# Reading a minibinder interface, one edit at a time

The target was a chemotaxis signal transduction protein from Oceanospirillales, possibly a single domain of it.

Target sequence: MMHPFEYLQNIEQQSRFNASALPQQVESVATWRGIGFMLAGQSYVANMAEVVEILQPPRVTRVPGVKNWVMGIANVRGRMVSVMDLAGLLNLPVKTGWRSQRVLVIEQNDHLVGLLVDAVLGMQTFPVDREAPVTDLPESLARFVERGFGRDGRVWPVLQLGEITQSPEFLHIAV

Starting minibinder, 78 residues: MSELEKVKKRVEEAKKLFKKYGYSDEFADEFISLLAKKYKDPEDFEEPLIAAAYFITQFASMAPELIEKMKEALKKSQ

Here is the predicted structure of the unmutated complex.
């Protein structure tokens, strides 16, 4: 009996007349999907897989002894979400009370973290072969951006939200 | 239920949260005492207590420093 892998190879070889159509068309580029958002006048994307949900800024309960970018704890439908002002964490201009603001909810180990951003631009889709160099990043952001995608005449830096929540800067919430 | 009974229930909930994440009752009692001094009325410290407990458990790797700074901030209000 032919091994399943060998069977699949025989099918591919028998369809060699279609090889130029199949390999080139199948090699049409996989896509990368993310959530676009604004932070201090610039646009970024976060991996869609990192974002659990997007919220209107909730009411938070503050705690003394924490840095000013630590907004507090929200109870979202029975789940505790720690809410952080991402611009404040990254030493960027902070915008307070803007109607466009949203909270990106991500997981940090067994906890939910909400990151306040200036606006959410919705889902952004890029062909993975459109990776482009990212330049002119704020110093506080540079280590959290390893790649970007070119589209529509601009480069979208991929901000690694999980890396931010594991960083010493994030973990040191005490004043 | 009386206001005192409500406050007692919320304090017990906070202690359970502390215990669930491995913090001792002695630790929890000290912190609760400081909150009770800052927020004279019991109703006013329940939410801050739960929030503080959650932050302490979430940022456990930095808990000693975090707790010290929280205590310092709470003492300044006295």
């Amino acid at each position: 009996m032919m091994h399943p892998f060998e069977y699949l190879q025989n099918i591919e070889q028998q369809s060699r007349f279609n090889a130029s159509a199949l390999p080139q068309q199948v090699e049409s580029v996989a896509t990368w999907r993310g959530i676009g958002f604004m932070l201090a006048g610039q646009s970024y994307v976060a991996n869609m897989a990192e974002v659990v949900e997007i919220l209107q800024p909730p009411r938070v309960t503050r705690v003394p002894g924490v840095k000013n970018w630590v907004m507090g704890i929200a109870n979202v439908r029975g789940r505790m979400v720690s809410v952080m002002d991402l611009a404040g964490l990254l030493n960027l201009p902070v915008k307070t009370g803007w109607r466009s603001q949203r909270v990106l909810v991500i997981e940090q180990n067994d906890h939910l973290v909400g990151l306040l951003v200036d606006a959410v631009l919705g889902m952004q889709t890029f062909p993975v072969d459109r990776e482009a160099p990212v330049t002119d990043l704020p110093e506080s952001l540079a280590r959290f951006v390893e790649r970007g995608f070119g589209r529509d005449g601009r480069v979208w830096p991929v901000l690694q939200l999980g890396e931010i929540t594991q960083s010493p800067e994030f973990l040191h919430i005490a004043v | 239920m009386s206001e005192l009974e409500k406050v007692k229930k919320r304090v017990e909930e906070a202690k359970k949260l502390f215990k669930k994440y491995g913090y001792s009752d002695e630790f929890a009692d000290e912190f609760i005492s400081l909150l009770a001094k800052k927020y004279k009325d019991p109703e006013d410290f329940e939410e801050p207590l739960i929030a503080a407990a959650y932050f302490i458990t979430q940022f456990a790797s930095m808990a000693p420093e975090l707790i010290e700074k929280m205590k310092e901030a709470l003492k300044k209000s006295q």

The site combined strand residues of the target, including I73, M80, S82, M84 and H111, with a loop stretch from R59 to V66 and the C-terminal residues F170 to V175. The binder met it mainly through helix 3, helix 4 and the loop between them.

All structures and outcomes here, including any effect on binding, were predicted by computer rather than measured in a laboratory. Each mutant was made from the best design so far, called the template, and compared with it. Edits always name binder positions.

## 1. F59E

F59E scored far below the template. In the binder's loop, the phenylalanine had rested against the target's M84, F170, L171 and I173, whereas the mutant could not be placed on the target with confidence. A carboxylate is costly to strip of water, so it probably could not replace a ring in this nonpolar patch.

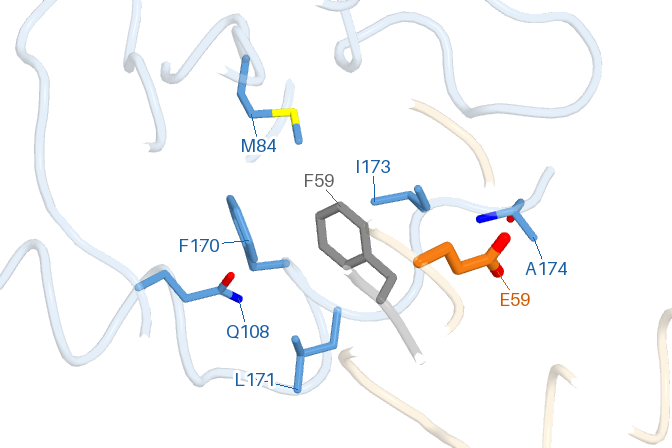
F59E laid onto the template's pose near target M84, F170, L171 and I173, with the old side chain gray, the new one orange and target residues blue. In every panel, a dashed line is a polar contact in that particular model; only those that persist from model to model count as bonds in the text.

## 2. M70I

With M70I in helix 4, the design scored below the template. Isoleucine kept methionine's contact with target V63 and added target P64, but binder F55 lost contact with target S82. The stiffer, branched side chain may have disturbed the fit nearby.

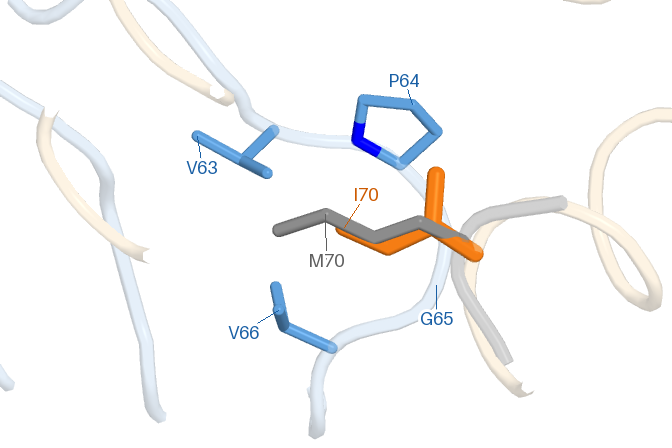
M70I beside target V63, P64, G65 and V66.

## 3. M62S

M62S scored about level with the template, which was retained. The loop methionine had lain against target L171 and H172, while serine hydrogen-bonded to the backbone of that same L171. Either the new bond offset the lost packing, or neither mattered much.

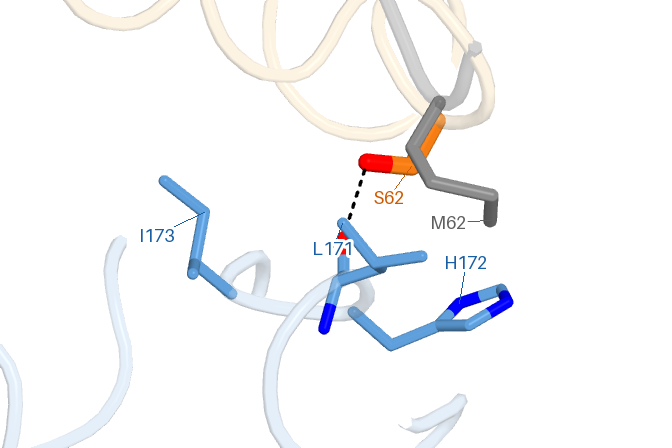
M62S with target L171, H172 and I173.

## 4. E47I

The E47I mutant scored far below the template. This helix 3 glutamate had formed a salt bridge with target R59 and a hydrogen bond with target T61. Isoleucine can make neither, which may explain why no reliable binding arrangement emerged.

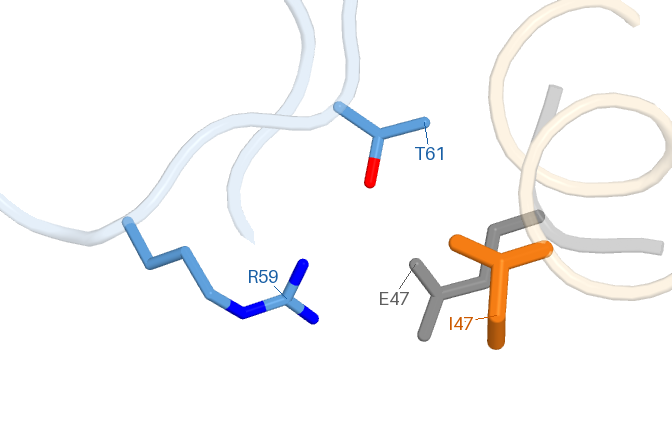
E47I laid onto the template's pose beside target R59 and T61.

## 5. A51L

A51L, also in helix 3, scored far below the template. Alanine's methyl group had fitted against target T61 and I73, and with leucine the placement of the binder became uncertain. The likely reason was too little room for a larger side chain.

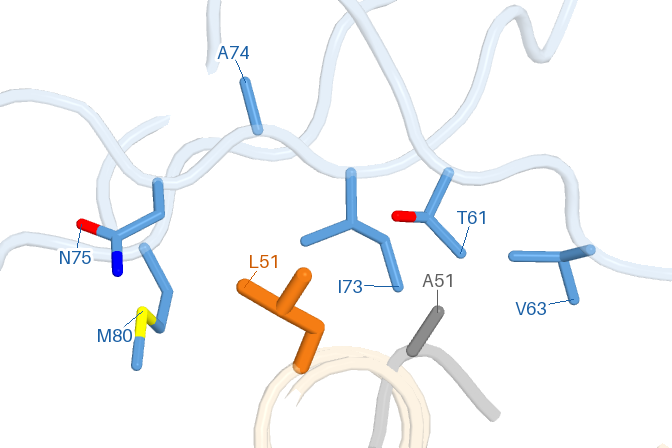
A51L among target T61, V63, I73 and M80.

## 6. Q58Y

For Q58Y, the score fell far below the template's. Glutamine, in helix 3, had hydrogen-bonded to target S82 and Q108 while leaning on target H111. Tyrosine packed against the target's H111, V113 and F170 but made neither bond. Extra nonpolar contact apparently could not compensate, and the ring's bulk may have added to the cost.

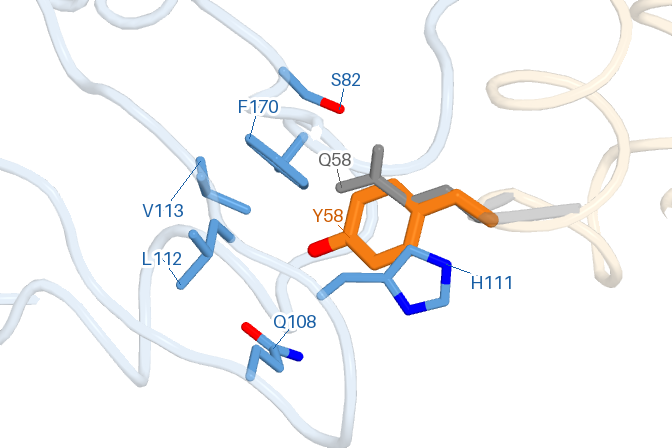
Q58Y with target S82, Q108, H111, V113 and F170.

## 7. E65Q

E65Q scored much the same as the template and was not kept. The helix 4 glutamate had rested on target A174, which glutamine only grazed. With no salt bridge to the target at stake, the charge seemed dispensable.

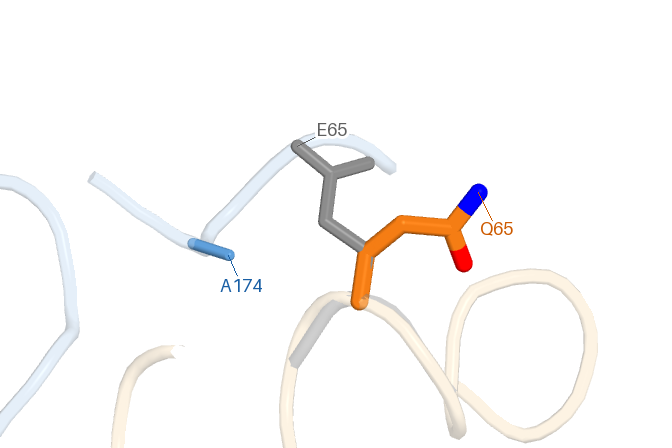
E65Q next to target A174.

## 8. E47S

E47S scored below the template. Serine gave up the salt bridge to target R59 and the hydrogen bond to target T61, retaining only a faint contact with the latter. It cost less than isoleucine had, but a short, neutral polar group was apparently no substitute for glutamate.

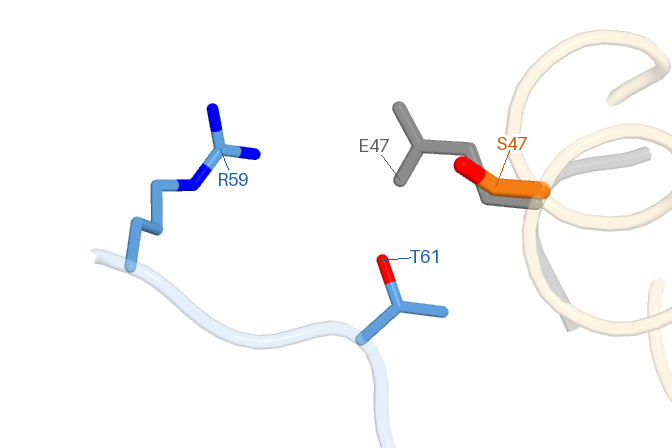
E47S with target R59 and T61.

## 9. E65A

The score of E65A was essentially unchanged, so the template stood. Alanine merely brushed target A174, where glutamate had packed. Together with E65Q, this suggested that neither charge nor length mattered much at this binder position.

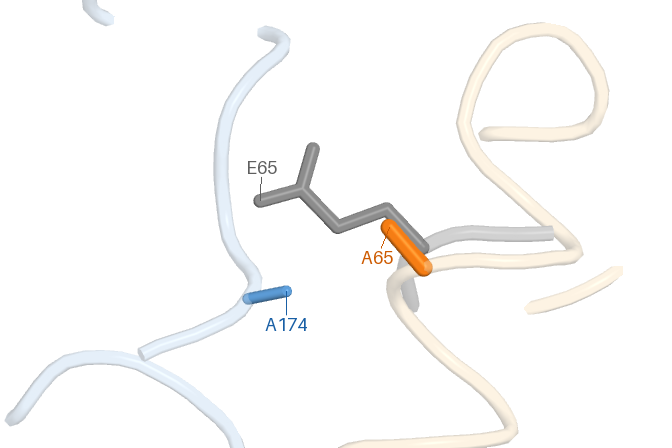
E65A beside target A174.

## 10. Q58M

Q58M scored below the template. Methionine lay against target S82 and H111 without glutamine's hydrogen bonds to target S82 and Q108, and binder Y54 lost its contact with target H111. Since the two side chains are similar in size, the missing amide was the more likely cause.

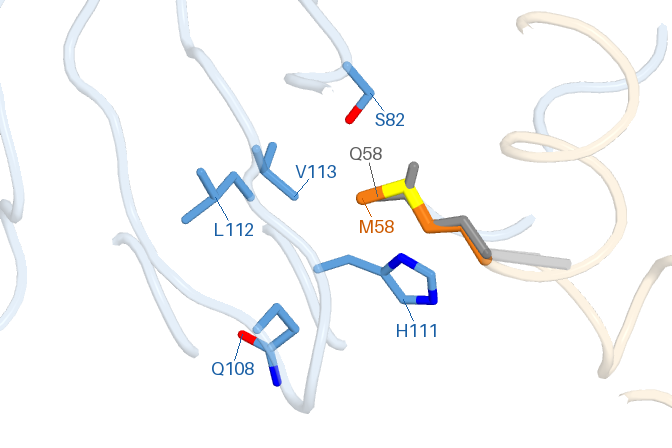
Q58M near target S82, Q108 and H111.

## 11. A52I

A52I scored far above the template and was carried forward. In helix 3, alanine had scarcely reached target V63, whereas isoleucine packed against target T61. The larger hydrophobic group plausibly filled spare room beside the target's loop, unlike leucine one position earlier.

The wider interface shifted too. Binder I50 gained contact with target M80, binder F55 with target V66, and binder M70 with target P64. Meanwhile, binder E47 lost its hydrogen bond to target T61, and binder F55 drew away from target G72 and S82.

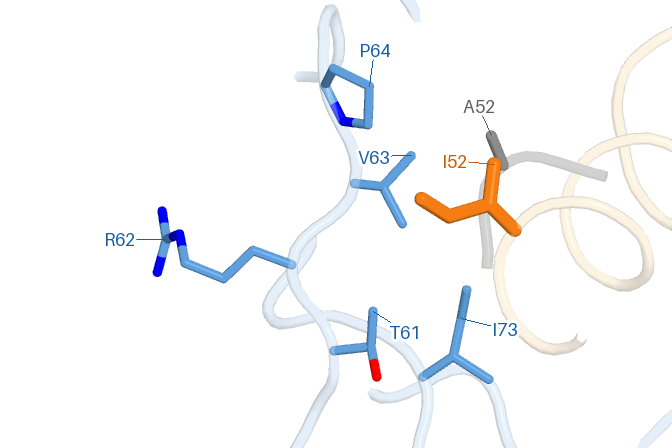
A52I with target T61, V63, P64 and I73.

## 12. A73L

Made on the new template, A73L scored far below it. The helix 4 alanine had sat against target P64, but leucine only skimmed target G65. Binder I50 left target M80, although binder F55 and F59 regained target S82 and L171, respectively. A small side chain probably let this helix lie close to the target's proline.

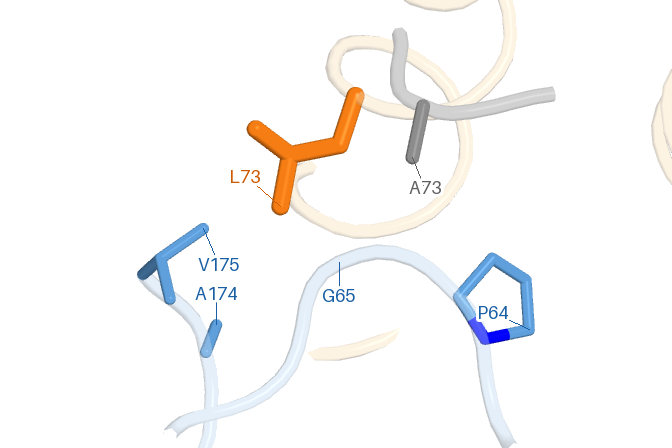
A73L near target P64, G65, A174 and V175.

## 13. E47Q

The E47Q mutant scored below the template. Here glutamate had only lightly touched target T61 and N75, and glutamine did the same while also grazing target M80. These contacts did not explain the drop. Attraction to target R59 may have counted even without a modelled salt bridge, which would fit all three uncharged replacements faring worse.

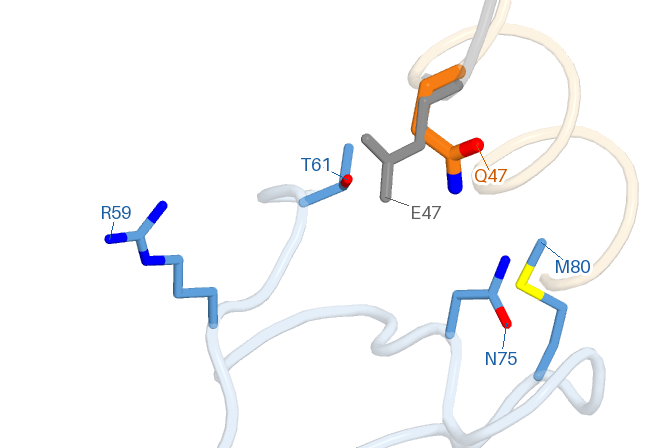
E47Q with target R59, T61, N75 and M80.

## 14. Q58M

Repeated on the A52I template, Q58M again scored below its parent. This time methionine packed against target H111, V113 and F170, and binder M62 lost contact with target L171. The hydrogen bonds to target S82 and Q108 vanished in both backgrounds, strengthening the case for a polar group here.

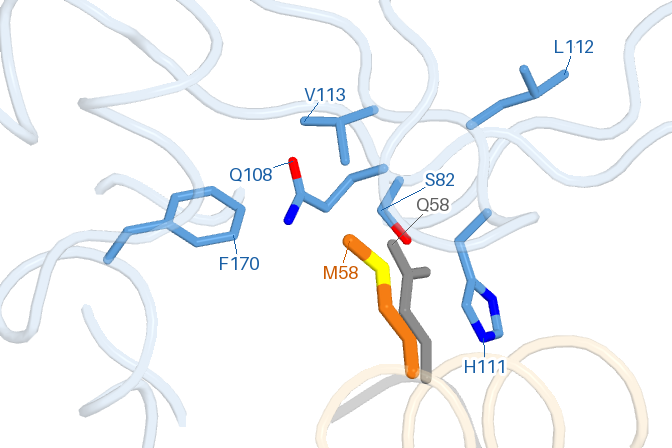
Q58M on the A52I template, with target S82, Q108, H111, V113 and F170.

## 15. Q58N

Q58N scored on a par with the template and did not replace it. The shorter amide exchanged glutamine's bonds to target S82 and Q108 for a hydrogen bond to target H111, against which it still packed. Binder I50 lost contact with target M80. Set beside tyrosine and methionine, this suggested that a hydrogen-bonding amide mattered more than its exact partner.

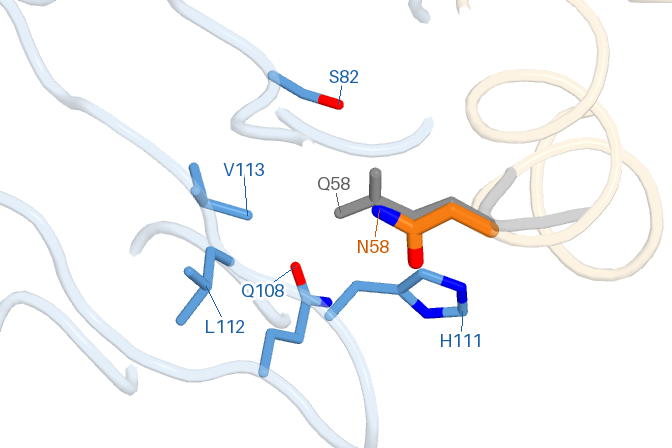
Q58N beside target S82, Q108 and H111.

## 16. P48V

P48V scored above the template and joined A52I in the design. The helix 3 proline had packed against target T61, whereas valine made only light contact with target T61, R62 and V63, so its own contacts did not explain the gain.

Elsewhere, binder E47 recovered its hydrogen bond to target T61 and packed against it, and binder I52 reached target P64. Binder I50, F55 and M62 lost contact with target M80, V66 and L171, respectively. Removing proline's backbone constraint may have let the helix settle more favorably.

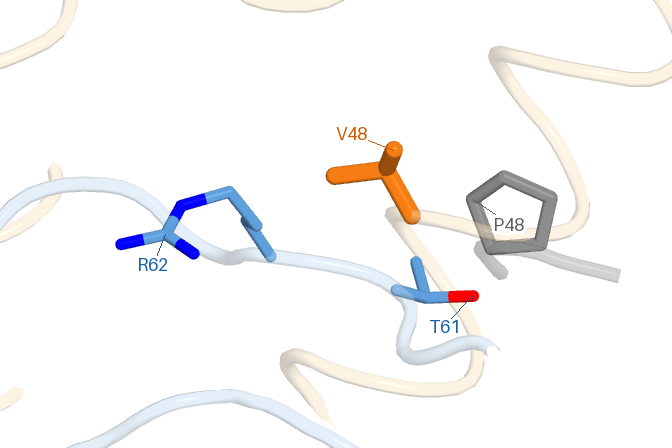
P48V with target T61 and R62.

## 17. Y54L

Y54L scored roughly even with the template, and tyrosine stayed. In helix 3, it had packed against target I73, M80 and H111 and hydrogen-bonded to the target backbone at M80. Leucine kept only the packing against target I73 and M80, suggesting that this nonpolar contact was the useful part.

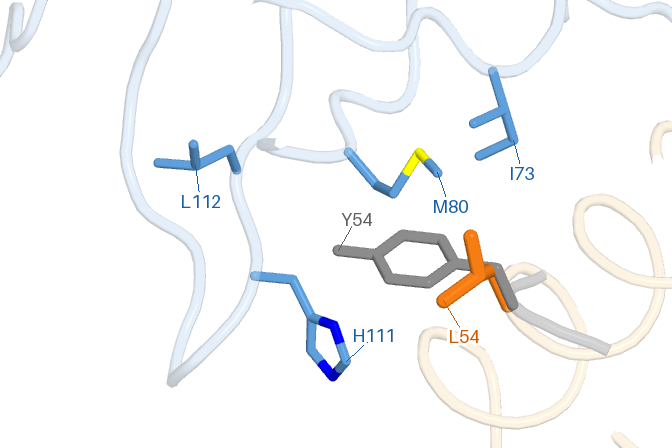
Y54L among target I73, M80 and H111.

## The final design and what the target wants

The best design carried P48V+A52I and scored far above the starting binder, with a confidently predicted interface.

Final sequence: MSELEKVKKRVEEAKKLFKKYGYSDEFADEFISLLAKKYKDPEDFEEVLIAIAYFITQFASMAPELIEKMKEALKKSQ

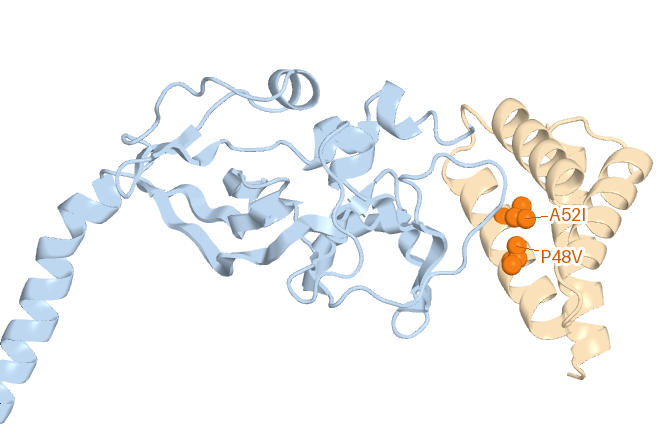
The final complex, with the target pale blue, the binder pale orange and the side chains of P48V+A52I as orange spheres.

The predictions favored a hydrophobic center. Binder F59 covered target M84, F170, L171 and I173, while binder F55, never edited, spanned target V63, V70, G72, I73, S82 and I173. Along the target's loop, they favored isoleucine at binder position 52, which ended up against target V63 and P64, together with valine over proline at 48 and methionine over isoleucine at 70.

Two polar positions flanked this center. Glutamate was preferred at binder position 47, forming a salt bridge with target R59 and a hydrogen bond with target T61 in the final model. Position 58 favored an amide, glutamine or asparagine, near target S82 and H111. Binder positions 54, 62 and 65 tolerated the replacements tried.

The predictions argued against a negative charge at binder position 59, an uncharged residue at 47, and tyrosine or methionine at 58. They also favored keeping binder A51 and A73 small: both already fitted against the target, and leucine at either carried a large predicted cost.